Side-chain changes in a nanobody designed against a Salmonella Rop protein

The target was a Rop family plasmid primer RNA-binding protein from Salmonella.

Target sequence: MSEKRMAAGLRRSLSALKRKITGLAAEWGDTDYSVMAALSRICDSIDEADEQLRYVLEEKDLIRENDDI

Starting nanobody (VHH): QVQLVESGGGSVQAGGSLRLSCAASGNIGILSTMGWFRQGPGKEREGVASIRIRLGRIYYTDSVKGRFTISQDNAKNTIYLQMNSLKPEDTAMYFCAGAFATLSPGLSPGEYGYWGRGTQVTVSS

Predicted starting complex, target first:
Amino acid sequence: MSEKRMAAGLRRSLSALKRKITGLAAEWGDTDYSVMAALSRICDSIDEADEQLRYVLEEKDLIRENDDI
Amino acid sequence: QVQLVESGGGSVQAGGSLRLSCAASGNIGILSTMGWFRQGPGKEREGVASIRIRLGRIYYTDSVKGRFTISQDNAKNTIYLQMNSLKPEDTAMYFCAGAFATLSPGLSPGEYGYWGRGTQVTVSS
């Protein structure tokens, strides 16, 4: 199941990236809200990438429909 | 500097409907997720529904699926909770919340940094 293992690894990495971005945002704090908004949009892009990955995995019958990050 | 203001709570008989609204203002561009939470008498605050406000992905807790609908009006920076087929166990203080980011399903209160004051919903039998 190398496809399933690779996909699980990628999804864990995407989740870790979101957590790291959230930590960076917390350190930045109220220094500048435009930077905070930009960091928030990076998290949106990570979610979008995970959605594409989930769609591909569902087509290959490798995960259940509601398995999101 | 994000403010969340709920409205639409009240009393209704079992089987009835209510529509909650939550208006967001201030630096709302920092939010990726908004959601509805509730806290019943003697209970912990629990997630009800969440929405990725720019991406549109929606999640519900199991006990409200098919009965409650979260939605948004981006022009008004407002989210809604349409609550149908209400039951006495839905009685709670309902809170609007916003988060910089959440993991799925985004129903954990600890993920949210911005909270409204709440609006009471009471469902009598």

The site comprised a largely hydrophobic helical patch (Thr22, Ala25, Tyr33, Met36, Leu39, Cys43), flanked by basic Lys18 and Arg19, polar Ser40, and acidic Asp44, Asp47, Glu48 and Glu51. It extended to the C-terminal tail, Asp67 to Ile69. Both chains are numbered sequentially, without an antibody numbering scheme. All structures and effects came from computation, and none was measured experimentally.

Each mutant was compared with the template, the best design up to that point. In the starting design, the nanobody's CDR3 residue Phe100 lay in the hydrophobic patch, and its CDR2 arginines faced the acidic residues.

The first mutant, R54F in CDR2 with T102R in CDR3, was predicted to bind far more weakly. Nanobody Arg54 had formed a salt bridge with target Asp44 and a hydrogen bond with Ser40, which phenylalanine cannot provide. Thr102 had hydrogen-bonded through its backbone to target Lys18, whose charge might repel an arginine. The mutant could not be placed reliably on the target, and the two effects were not separable.

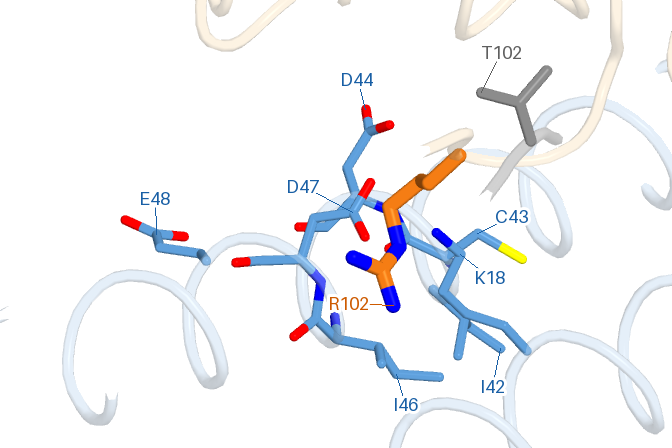
T102R overlaid on the template's pose near target Lys18, Cys43 and Asp47, with the old side chain gray, the new one orange and target residues blue. These views use one predicted model apiece and draw its polar contacts as dashes; only those that persist from model to model count as bonds in the text.

With S104G and P105R in CDR3, predicted binding was improved. Ser104 had rested against the target's tail and hydrogen-bonded to Ile69, whereas Gly104 made backbone hydrogen bonds with both Asp68 and Ile69. Pro105 had no consistent contact, but Arg105 formed a salt bridge with Asp67. Nanobody Arg52 also gained a salt bridge with Asp68. Added positive charge plausibly suited the acidic tail, although neither change was tested alone. Both entered the template.

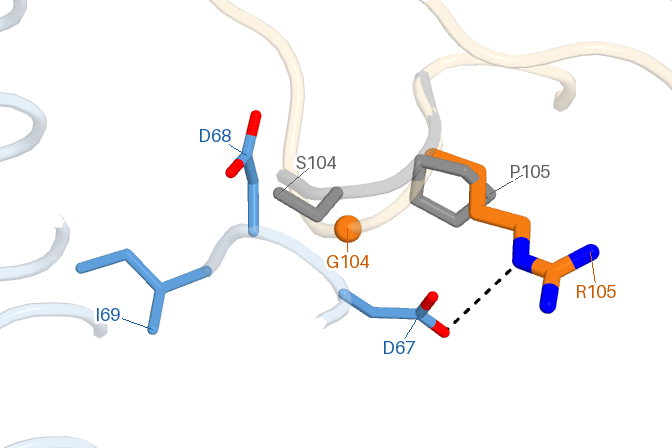
S104G and P105R beside target Asp67, Asp68 and Ile69.

Combining I30Y in CDR1 with R54L gave a mutant expected to be a much weaker binder. Tyr30 kept the isoleucine's contact with target Met36 and its backbone bond to Ser40, and also reached Tyr33. Leu54 lay against Asp44 without the arginine's salt bridge or its hydrogen bond to Ser40. Losing these polar bonds was a plausible cause, but an effect of the tyrosine could not be excluded.

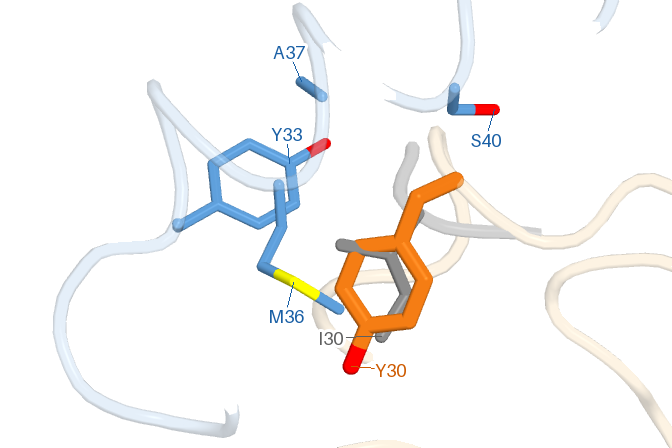
I30Y with target Tyr33, Met36 and Ser40.

The CDR3 mutant L103F was predicted to bind more tightly. Like leucine, phenylalanine lay against target Lys18, Arg19 and Ile69, while nanobody Phe100 lost contact with Ile21. The larger side chain may have covered the long aliphatic portions of the basic residues better. Phe103 was carried forward.

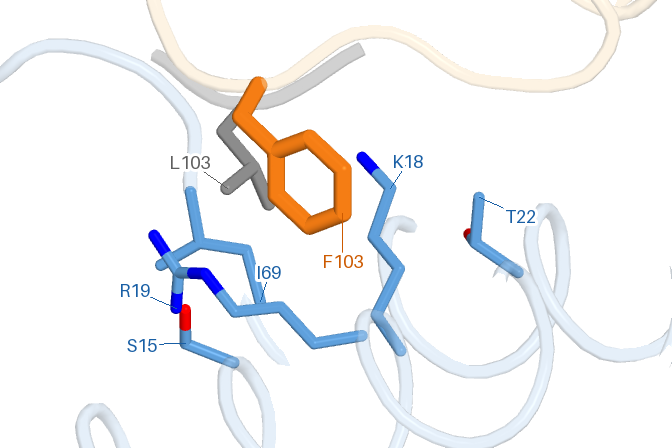
L103F among target Lys18, Arg19 and Ile69.

F103H, at the same position, left predicted binding essentially unchanged. Histidine contacted the same target residues, suggesting that a smaller, more polar ring could serve about as well. The template kept phenylalanine.

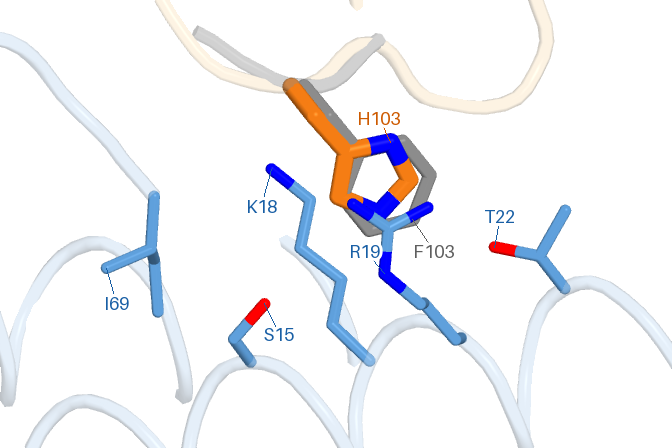
F103H with target Lys18, Arg19 and Ile69.

For R52N in CDR2, predicted binding was reduced. Arg52 had formed salt bridges with target Asp47 and Asp68 and a hydrogen bond to the Ile69 backbone, whereas the short, neutral asparagine only grazed Asp47. The backbone bonds from nanobody Ile30 to Ser40 and from Gly104 to Ile69 also disappeared. Linking helix and tail evidently outweighed any repulsion from nearby Lys18, and Arg52 stayed.

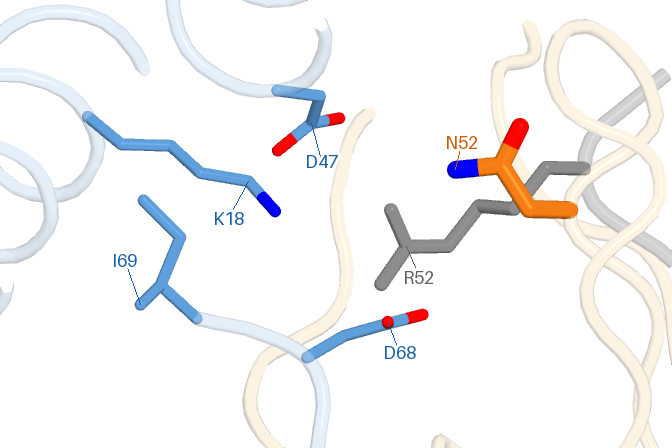
R52N near target Lys18, Asp47, Asp68 and Ile69.

The CDR3 change G104M made no appreciable difference to predicted binding. Methionine preserved the backbone hydrogen bond with target Ile69 and added no side-chain contact. The position therefore appeared to act through its main chain, and glycine was retained.

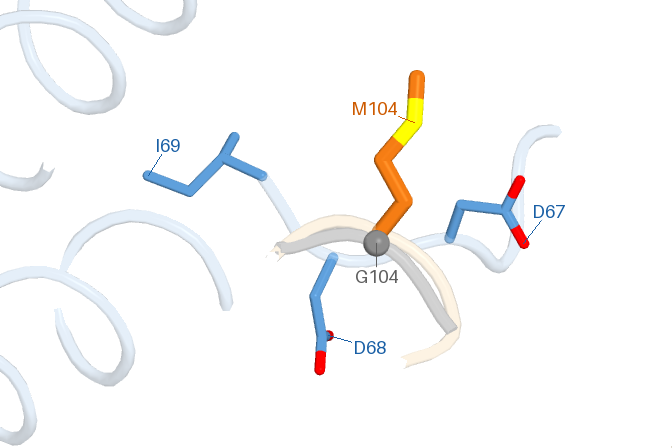
G104M alongside target Asp67, Asp68 and Ile69.

The mutant F103I was expected to be a weaker binder. Isoleucine still touched target Lys18, Arg19 and Ile69, and nanobody Phe100 and Ala101 gained contacts with Ile21 and Cys43, respectively, so the contacts did not explain the decline. A short, β-branched side chain may have fitted less well. The change was discarded.

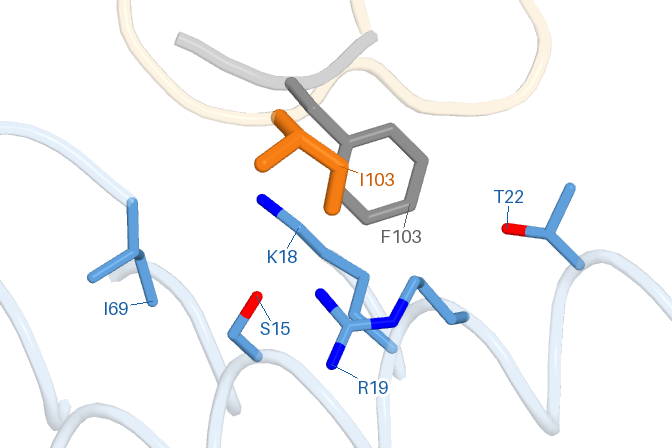
F103I facing target Lys18, Arg19 and Ile69.

With I30R in CDR1, predicted binding was about the same. Arginine maintained contact with target Met36 and formed a salt bridge with target Asp30, but lost the Tyr33 contact and the backbone bond to Ser40. Gain and losses may have cancelled, and isoleucine remained in the template.

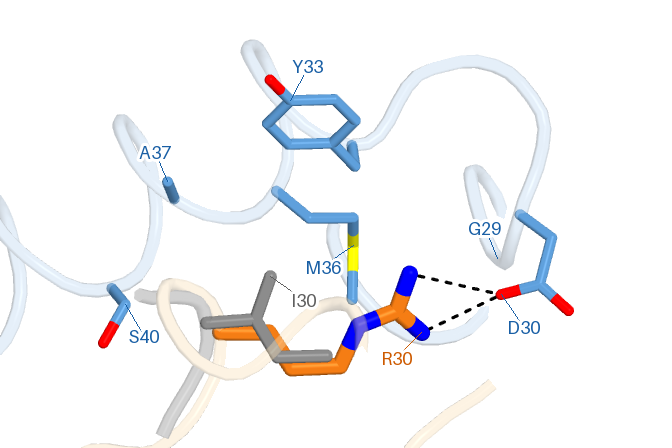
I30R with target Asp30, Tyr33, Met36 and Ser40.

The F103M mutant was predicted to bind about as tightly as the template. Methionine reproduced the phenylalanine's contacts and extended to target Ser15, while the salt bridge between nanobody Arg105 and target Asp67 reappeared. An aromatic ring thus seemed dispensable if the side chain had enough reach. Phe103 was kept.

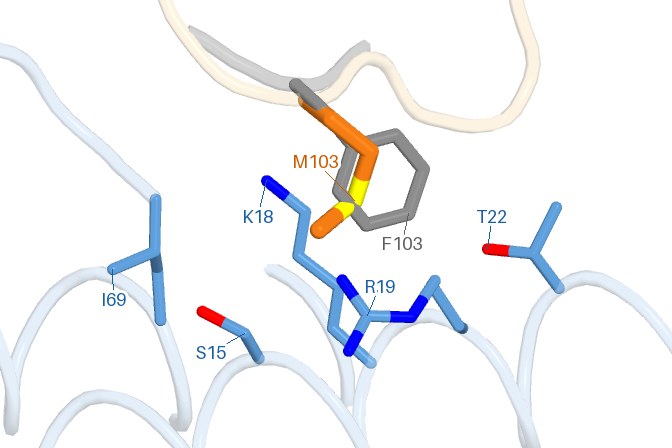
F103M near target Ser15, Lys18, Arg19 and Ile69.

Y59M in CDR2 had little effect on predicted binding. Tyr59 had lain against target Asp68 and hydrogen-bonded to its side chain and backbone, whereas methionine made only marginal contact. Those bonds apparently contributed little net benefit, perhaps because water competes for them. The template was not altered.

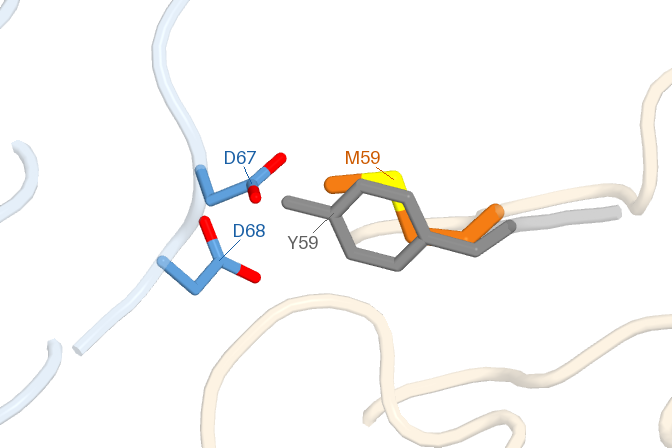
Y59M beside target Asp67 and Asp68.

Introducing G104P reduced predicted binding. Proline sat against target Asp68 and Ile69, but the backbone hydrogen bond with Ile69 was gone. Nanobody Arg52 also lost its salt bridge with Asp68, and Tyr59 its bond to that residue's backbone. Unlike glycine and methionine, proline has no amide hydrogen and tightly restricts the main chain, which probably disturbed pairing with the tail. It was not adopted.

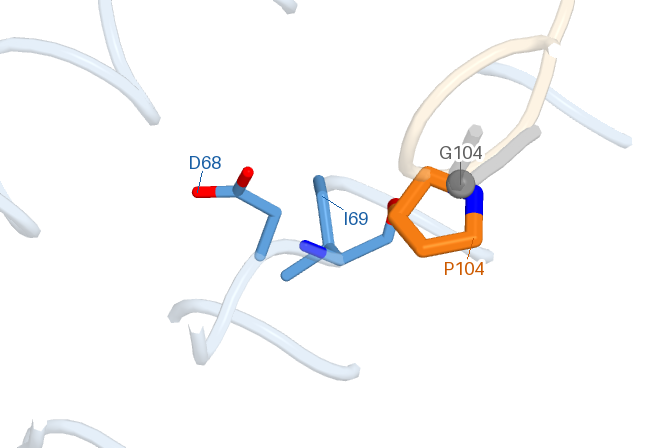
G104P against target Asp68 and Ile69.

S32T in CDR1 yielded a mutant expected to be a stronger binder. Serine had only brushed target Ser40 and Asp44, whereas threonine settled against Ser40. The backbone hydrogen bond to Ser40 shifted from nanobody Ile30 to Gly29. The added methyl group probably filled a small gap beside the helix, and Thr32 joined the template.

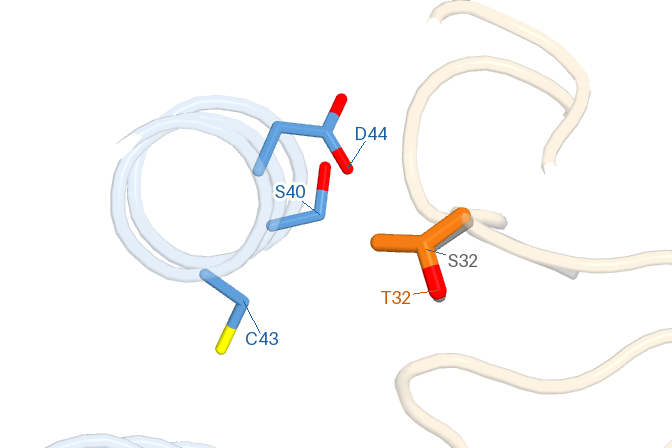
S32T with target Ser40, Cys43 and Asp44.

The CDR3 double mutant T102F with G104S was predicted to bind more weakly. Phe102 kept the backbone bond to target Lys18 and touched Asp68. However, Ser104 lost the glycine's backbone bonds with Asp68 and Ile69, and nanobody Arg52 and Tyr59 also lost some contact with the tail. Serine had bonded to Ile69 in the starting design, so the bulky ring may have displaced the tail, although the changes were not separated. Neither was retained.

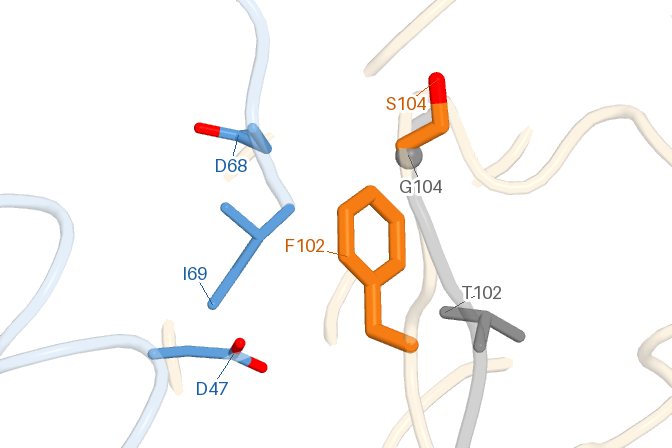
T102F and G104S near target Asp47, Asp68 and Ile69.

For I30E in CDR1, predicted binding was greatly reduced. Isoleucine had rested on target Met36, and no dependable complex was obtained with glutamate. Because arginine had been tolerated here, charge as such was unlikely to be the cause. A negative charge near Met36 and target Asp30, on an already acidic protein, was the likelier explanation. Ile30 stayed.

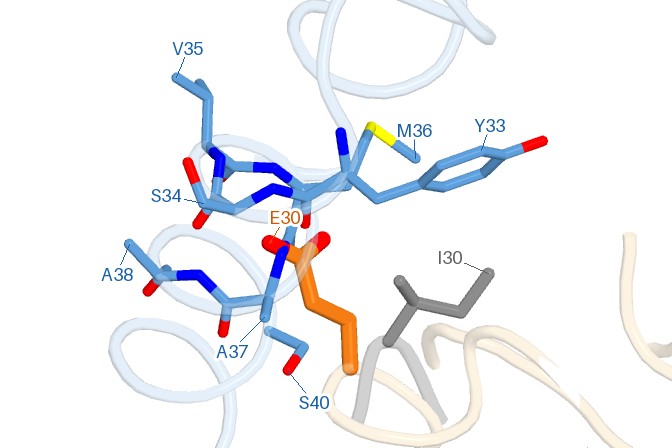
I30E overlaid on the template's pose near target Tyr33, Met36 and Ser40.

The CDR2 mutant L55Y was expected to be a weaker binder. Leucine had lain against target Asp44 and Glu48, whereas tyrosine contacted Asp47 instead. New interactions of nanobody Thr32 with Asp44 and Arg57 with Glu51 did not compensate. The ring may have been too large for the leucine's place on the helix, and Leu55 was kept.

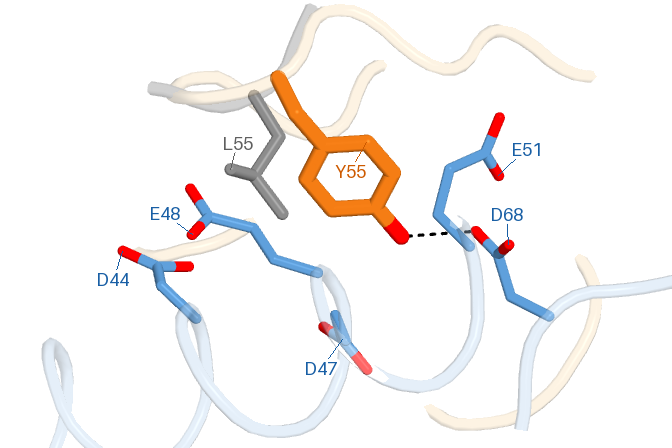
L55Y among target Asp44, Asp47 and Glu48.

The best design carried S32T, L103F, S104G and P105R. It had a confidently modelled interface and was predicted to bind far more tightly than the starting nanobody.

Final sequence: QVQLVESGGGSVQAGGSLRLSCAASGNIGILTTMGWFRQGPGKEREGVASIRIRLGRIYYTDSVKGRFTISQDNAKNTIYLQMNSLKPEDTAMYFCAGAFATFGRGLSPGEYGYWGRGTQVTVSS

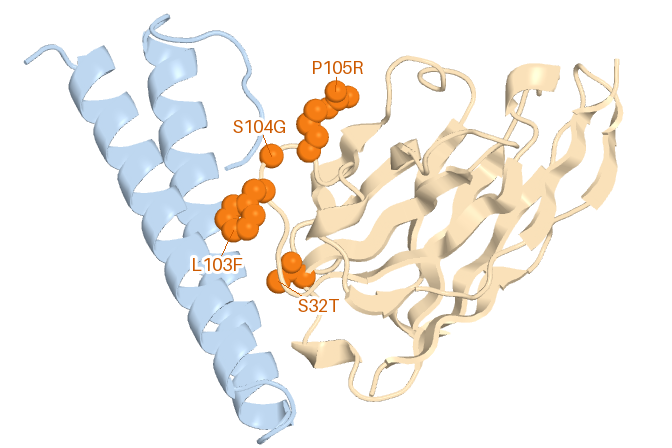
The final complex, with the target pale blue, the nanobody pale orange and side chains that differ from the start shown as orange spheres.

Overall, the predictions favored a binder that covered the hydrophobic patch and met the acidic helix face and tail with positive charge. Nanobody Phe100 occupied the patch, although it was never varied. Arg52 linked target Asp47 and Asp68, while Arg54 engaged Ser40 and Asp44 and Arg105 lay against Asp67, the last two having been tested only in double mutants. Position 103 suited phenylalanine, histidine or methionine over target Lys18 and Arg19. Position 104 called for a backbone able to pair with Ile69, position 32 for threonine against Ser40, and position 30 for isoleucine or arginine against Met36.

The predictions disfavored glutamate at 30, asparagine at 52, tyrosine at 55, isoleucine at 103 and proline at 104. Double mutants that removed Arg54 or put a large side chain at 102 also had reduced predicted binding.